The target was an NTP pyrophosphohydrolase MazG-like domain-containing protein from Candidatus Woesearchaeota.

Target sequence: MKHVFESLYELQKKNLQYSAWAKQTSLKQRVEELQSEVAEVMEEVENEQWDKFGDEMGDVFWDCLGVMAKAEQEGHFDSKKVLEHIYQKFTERKPYLLEERHADRDEEKELWHTVKAKQKERALNLR

Starting nanobody, numbered sequentially along the chain: QVQLQESGGGLVQAGGSLRLSCAASGNTDSILVFGWYRQAPGKEREFVAAIYLNGITHYADSVKGRFTISRDNAKNTVYLQMNSLKPEDTAVYYCASDINTYWGQGTQVTVSS

A model of the two together, with the target as the first chain:
């Protein structure tokens, strides 16, 4: 599983290097394509077309990686740092995942709100 | 692939201290989060403490104030300083990384009354 995730991102970077379409397509157009793929997934869910659902979810994920690779190539962010940040952000807000325990909806809501506020305060103090 | 190796366990009297170490090796590089877990005989594995790459920590209520987790990022090593030990702390202690993707083999901690 892990190797395939990494390989897909590397493949998107090769796409930017070798594909005329990928080189010519703007970041905005890439985001518009992602939006279209999400709409297709919604249609599959509404119509209960589970046979196609896996393929469409794969297309959404591929397009997300394509947007990230294009934005990184253009210098807007470092994808490794973005992913590391997101990983920590959500594991801090969901400590029950690290603890391997169940949390009820009231605890989930409280933790999300409380930790999000602490994270915002921490970010402001580092300015 | 990451390999984790715990050390520092042993027998100690109640009220005593031990320091556990866990060294990470193999592929690289930055371990985003290290965790310590423990399992007493006949019980489910339970969370003890975690530390993020940036030094932020999280502790189980049962160990808060007595245990301190720390890490040396240059050595890819995490530590658990255990003070004021109680017989209830007796368990096999496991090191884990990245939301329990990789696990060590465990080190036994026994606290005698």

All structures and effects on binding described here were predicted by computer, not measured in a laboratory.

The first design introduced L32R and I99W into the starting nanobody, which served as the reference, and it ranked lower. Binder L32 in CDR1 had rested against target E84 and Y87, while I99 in CDR3 had contacted target Y87, T91 and L98. The variant could not be placed reliably. Added charge or bulk may have disturbed this largely nonpolar packing.

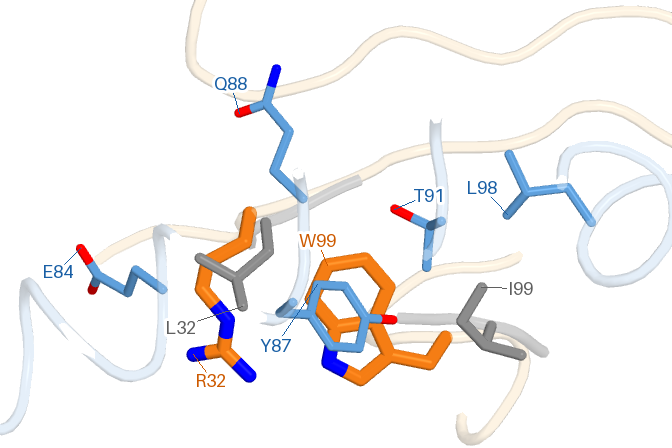
I99W and L32R overlaid on the earlier pose near target E84, Y87, T91 and L98, with old side chains gray, new ones orange and target residues blue. In every panel, a dashed line is a polar contact in that particular model; some don't hold up in repeat predictions, and the text doesn't count them.

Y52G with N100S was predicted to diminish binding. Binder Y52 in CDR2 had lain against target Q88, T91 and E92, hydrogen bonding to the last two, and N100 in CDR3 had bonded to target E100. No dependable pose emerged, plausibly because glycine offered neither the ring nor the hydroxyl of tyrosine.

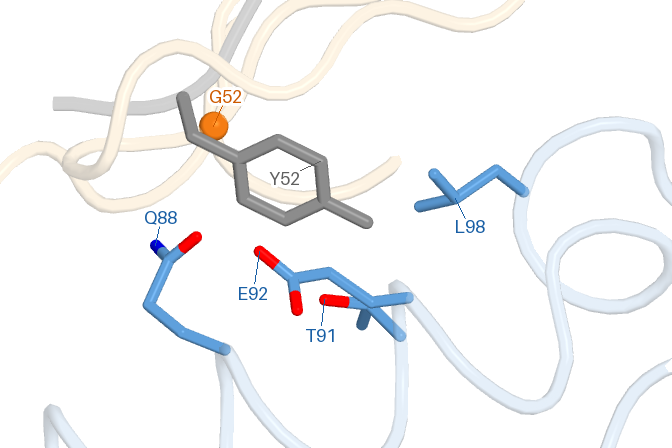
Y52G beside target Q88, T91, E92 and L98.

The design carrying H58R and I99V was expected to be a weaker binder. H58 in CDR2 had touched target P95 and hydrogen bonded to target E99. Arginine might have paired with that glutamate, and valine only shortened binder I99 by a carbon, yet the binding mode became uncertain, leaving the cause unresolved.

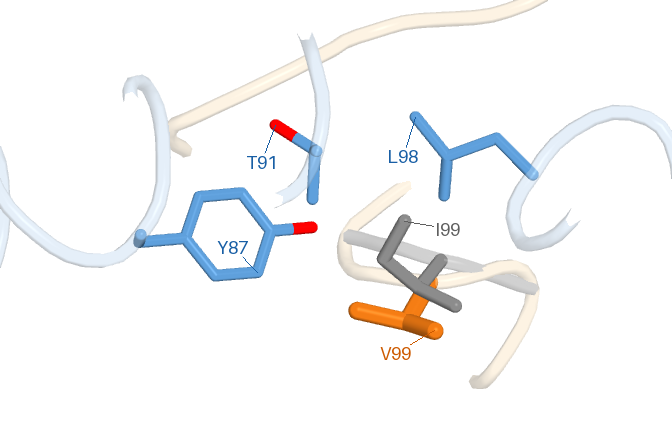
I99V beside target Y87, T91 and L98.

N54D and D98L together gave a large predicted gain. Binder position 54 in CDR2 kept its hydrogen bond to target Q88, and position 98 in CDR3 still only grazed target Y87. Binder V33 lost contact with target Y87, and Y52 lost its packing against target T91 and its bond to the E92 backbone. The contacts therefore did not explain the gain, though removing an unpaired charge at binder position 98 may have helped. This design became the reference.

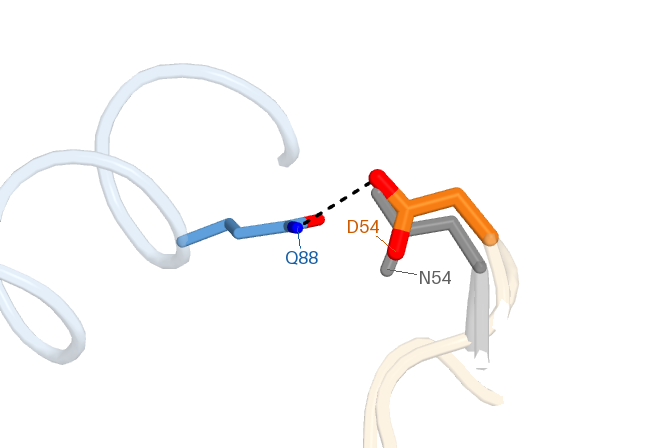
N54D beside target Q88.

For L32I with Y52F, the predicted effect was strongly negative. Binder I32 still reached target E84 but no longer Y87. F52 lay against target Q88, T91 and E92 but lacked the hydroxyl to bond with T91. Binder V33 regained contact with target Y87, which apparently could not make up for the missing hydrogen bond, the altered fit at position 32, or both.

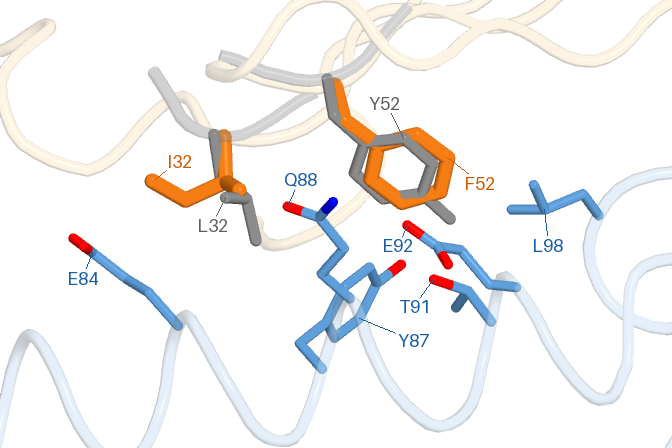
Y52F and L32I among target E84, Y87, Q88, T91 and E92.

Y52L combined with I56Q ranked far lower. Leucine removed the binder's aromatic ring and its hydrogen-bonding group for target T91, while glutamine put a polar group where I56 in CDR2 had leaned on target R122. The model found no convincing placement, and either change could have been responsible.

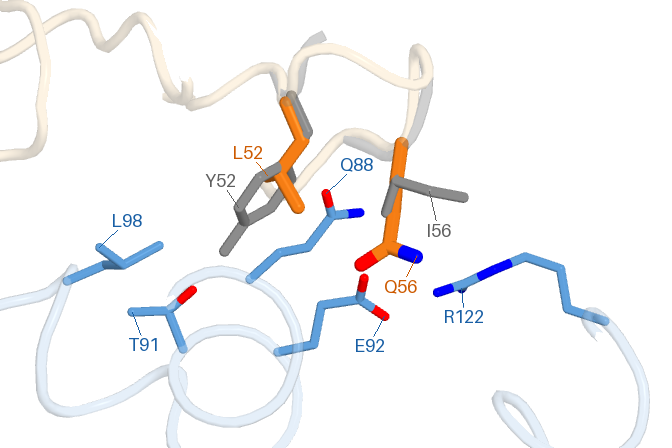
Y52L and I56Q overlaid on the earlier pose near target Q88, T91, E92 and R122.

S30Y and L98P left predicted binding about the same. Binder S30 in CDR1 had only skimmed target K80 and E84, whereas Y30 lay against E84 and hydrogen bonded to it. Binder P98 met target L98, where the leucine had brushed target Y87. These new contacts brought no net benefit, suggesting that both positions had some latitude, and the reference was retained.

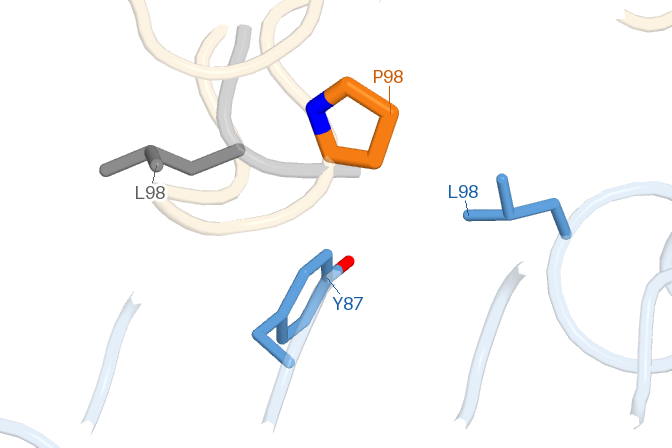
Binder mutation L98P beside target Y87 and L98.

A large predicted loss followed from D54Y and T101G. Binder D54 had hydrogen bonded to target Q88, and T101 in CDR3 had touched target K2. With no trustworthy pose, the explanation remained tentative: tyrosine may have suited the site beside Q88 poorly, or glycine may have loosened CDR3.

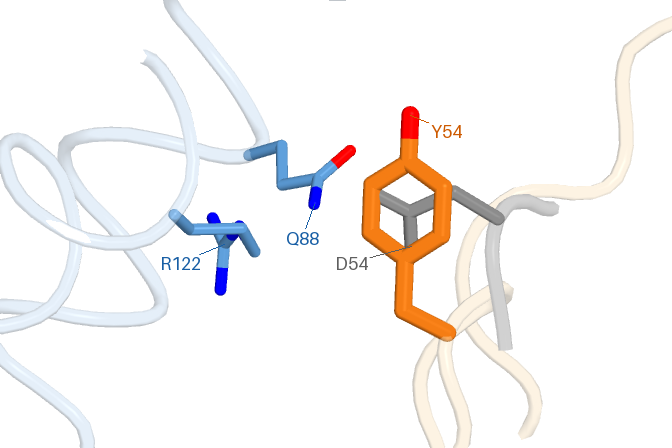
D54Y beside target Q88 and R122.

D54T with L98Q was expected to be a much weaker binder, and its position on the target was unclear. Threonine can hydrogen bond, but its short, branched side chain may not have reproduced the binder's link to target Q88. Glutamine also returned polarity to binder position 98, near target Y87, where leucine and proline had been accommodated.

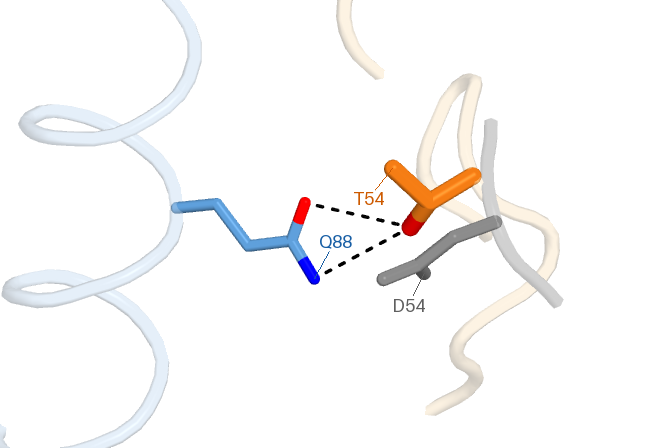
D54T beside target Q88.

L53R and I99E were predicted to boost binding. Binder L53 in CDR2 had made no consistent contact, but arginine formed a salt bridge with target E84. Binder E99 stayed against target Y87 while giving up the isoleucine's contact with target L98. Elsewhere, binder D29 paired with target K80, V33 met target Y87 again, and Y52 recovered its bond to the target E92 backbone. Better charge matching was a plausible cause, though neither mutation was tested alone. Both entered the reference.

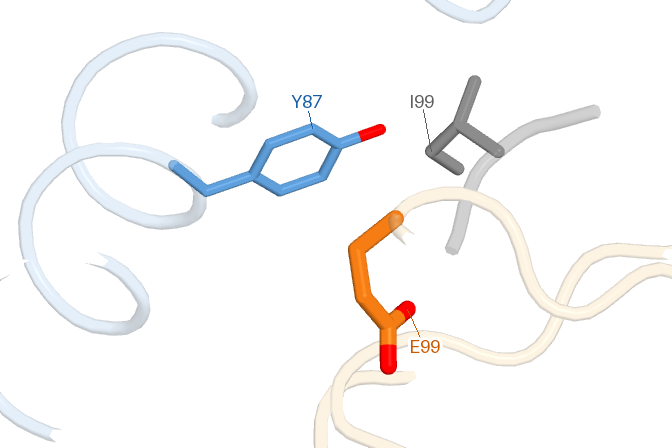
I99E beside target Y87, with the earlier binder superimposed on the variant's pose.

With S30D and V33L, both in CDR1, the predicted effect was positive. Binder position 30 went from no stable contact to a salt bridge with target K80. The longer L33 exchanged valine's contact with target Y87 for one with target L98, which binder L98 stopped touching. Either the charge pair or the leucine-to-leucine packing could have helped, and this design became the reference.

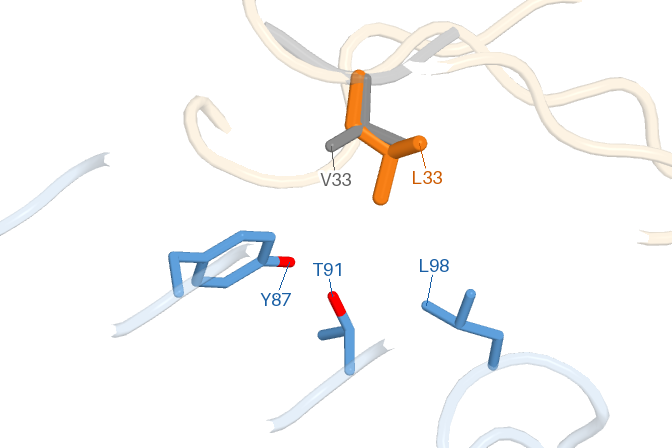
V33L beside target Y87, T91 and L98.

D30E with D54N ranked about level with the reference, which stayed in place. Binder E30 did not maintain the salt bridge to target K80. N54 kept the hydrogen bond to target Q88 and removed a negative charge near target E92. The effects may have cancelled, or both may have been small. The latter would point to D98L as the main source of the earlier large predicted gain.

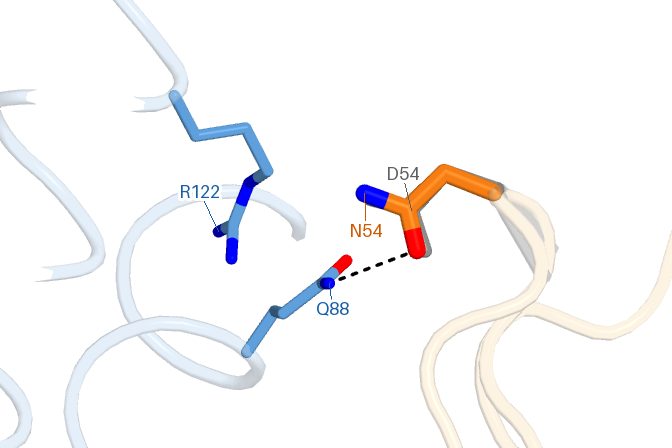
D54N beside target Q88 and R122.

The pairing of D30S and I56V was also predicted to make little difference and was not kept. Serine gave up the bridge to target K80, while binder V56 retained contact with target R122 but not E92. This second loss of the bridge without an evident penalty suggested that it was dispensable, and that V33L had mattered more than S30D.

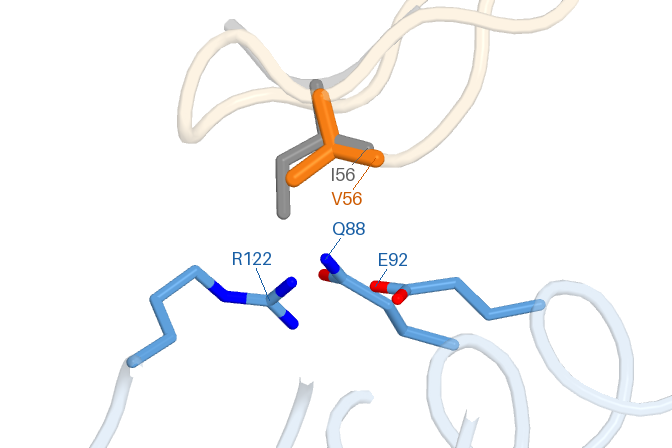
I56V beside target Q88, E92 and R122.

D30G and L33F were predicted to diminish binding sharply. Binder G30 had only marginal contact with target K80 and E84. F33 reached target Y87 as well as L98, but binder Y52 lost its bond to the target E92 backbone, and binder L98 lost a backbone hydrogen bond to target Y87. Since position 30 had tolerated several residues, crowding by the ring seemed the likelier cause, although glycine's flexibility could have contributed.

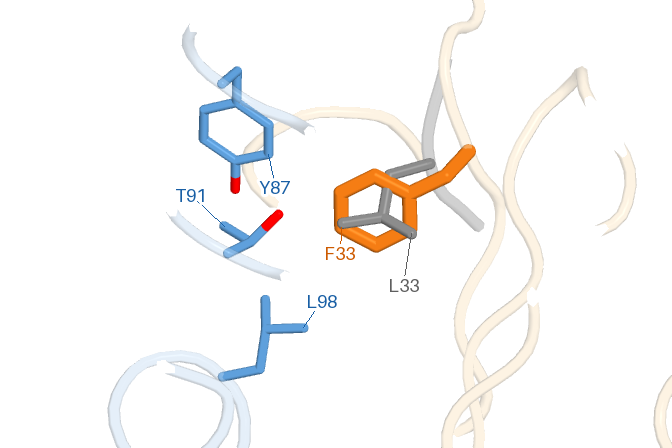
L33F beside target Y87, T91 and L98.

Y52N together with D54H produced a large predicted loss, and the complex could not be modelled with confidence. Asparagine was polar but probably too small to replace the binder tyrosine across target Q88, T91 and E92. Histidine simultaneously changed the shape of the neighboring group that had bonded to target Q88.

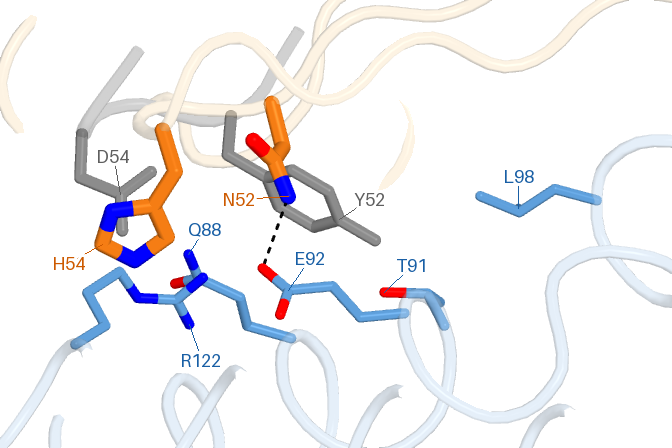
Y52N and D54H near target Q88, T91, E92 and R122.

The design with R53N and H58Y ranked much lower. Binder N53 lost the salt bridge to target E84 and found no lasting partner. Y58 kept histidine's contacts with target P95 and E99 and added packing against the latter. Binder D29 gained a backbone hydrogen bond to target K80, but the bonds from binder Y52 to the target E92 backbone and from the binder L98 backbone to target Y87 disappeared. The missing bridge, or a shift forced by the larger ring, may have outweighed the additions.

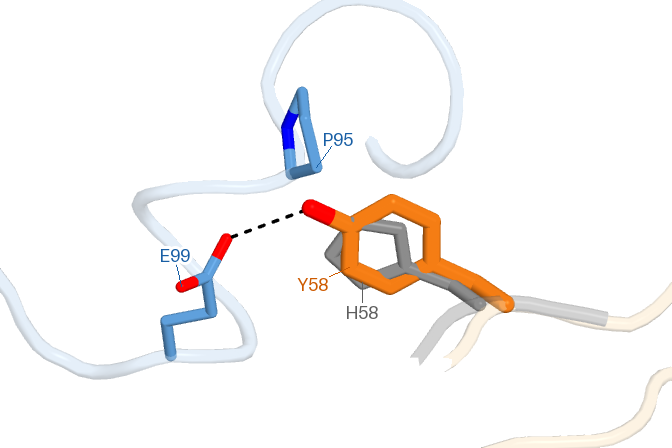
H58Y beside target P95 and E99.

Y52M and D54A had a strongly negative predicted effect. Methionine lacked the binder tyrosine's flat ring and hydroxyl, and the alanine side chain could not hydrogen bond to target Q88. No reliable pose remained, consistent with CDR2 needing its polar contacts along this target helix.

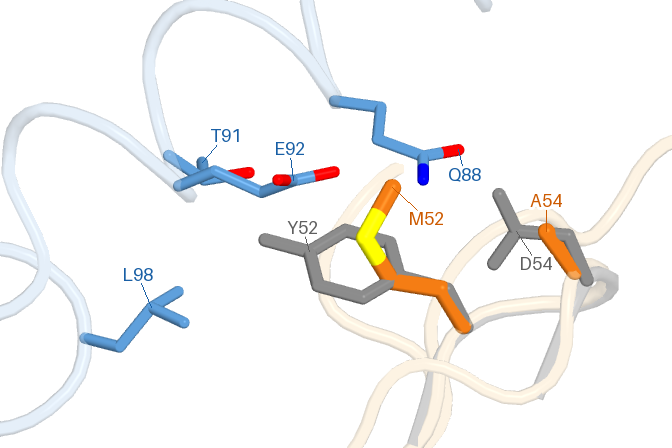
Y52M and D54A overlaid on the earlier pose near target Q88, T91, E92 and L98.

The best design overall was the reference established by S30D and V33L, which also carried L53R, N54D, D98L and I99E. It had a confidently modelled interface and was expected to be a much stronger binder than the starting nanobody.

Final sequence: QVQLQESGGGLVQAGGSLRLSCAASGNTDDILLFGWYRQAPGKEREFVAAIYRDGITHYADSVKGRFTISRDNAKNTVYLQMNSLKPEDTAVYYCASLENTYWGQGTQVTVSS

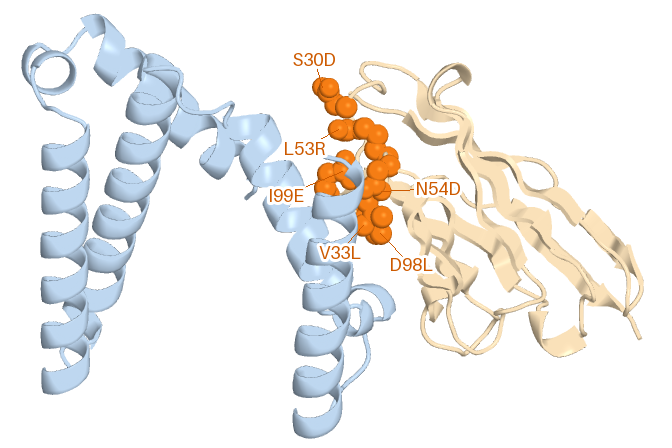
The final complex, with the target pale blue, the binder pale orange and side chains that differ from the start as orange spheres.

Because mutations came in pairs, individual preferences remained inferences. The predictions most consistently favored keeping binder Y52, with its ring against target Q88 and E92 and a hydrogen bond to T91. Around it they favored a positive R53 facing target E84, and aspartate or asparagine at binder position 54 for target Q88.

Nonpolar packing was favored from binder L32 against target E84 and Y87, and from L33 against target L98. Leucine or proline suited binder position 98, glutamate was accommodated at 99, and isoleucine or valine suited 56, beside target R122. Binder position 30 was permissive. The best design also retained H58 against target P95 and E99, along with unvaried framework contacts: binder Y37 bonded to the target L98 backbone, F47 covered target L98 and E99, and R45 paired with target E100.

The predictions argued against replacing binder Y52, L32 or H58, putting large rings at binder positions 33 or 99, or moving away from aspartate or asparagine at 54. Extra contacts offered no predicted advantage when the surrounding hydrogen bonds were lost.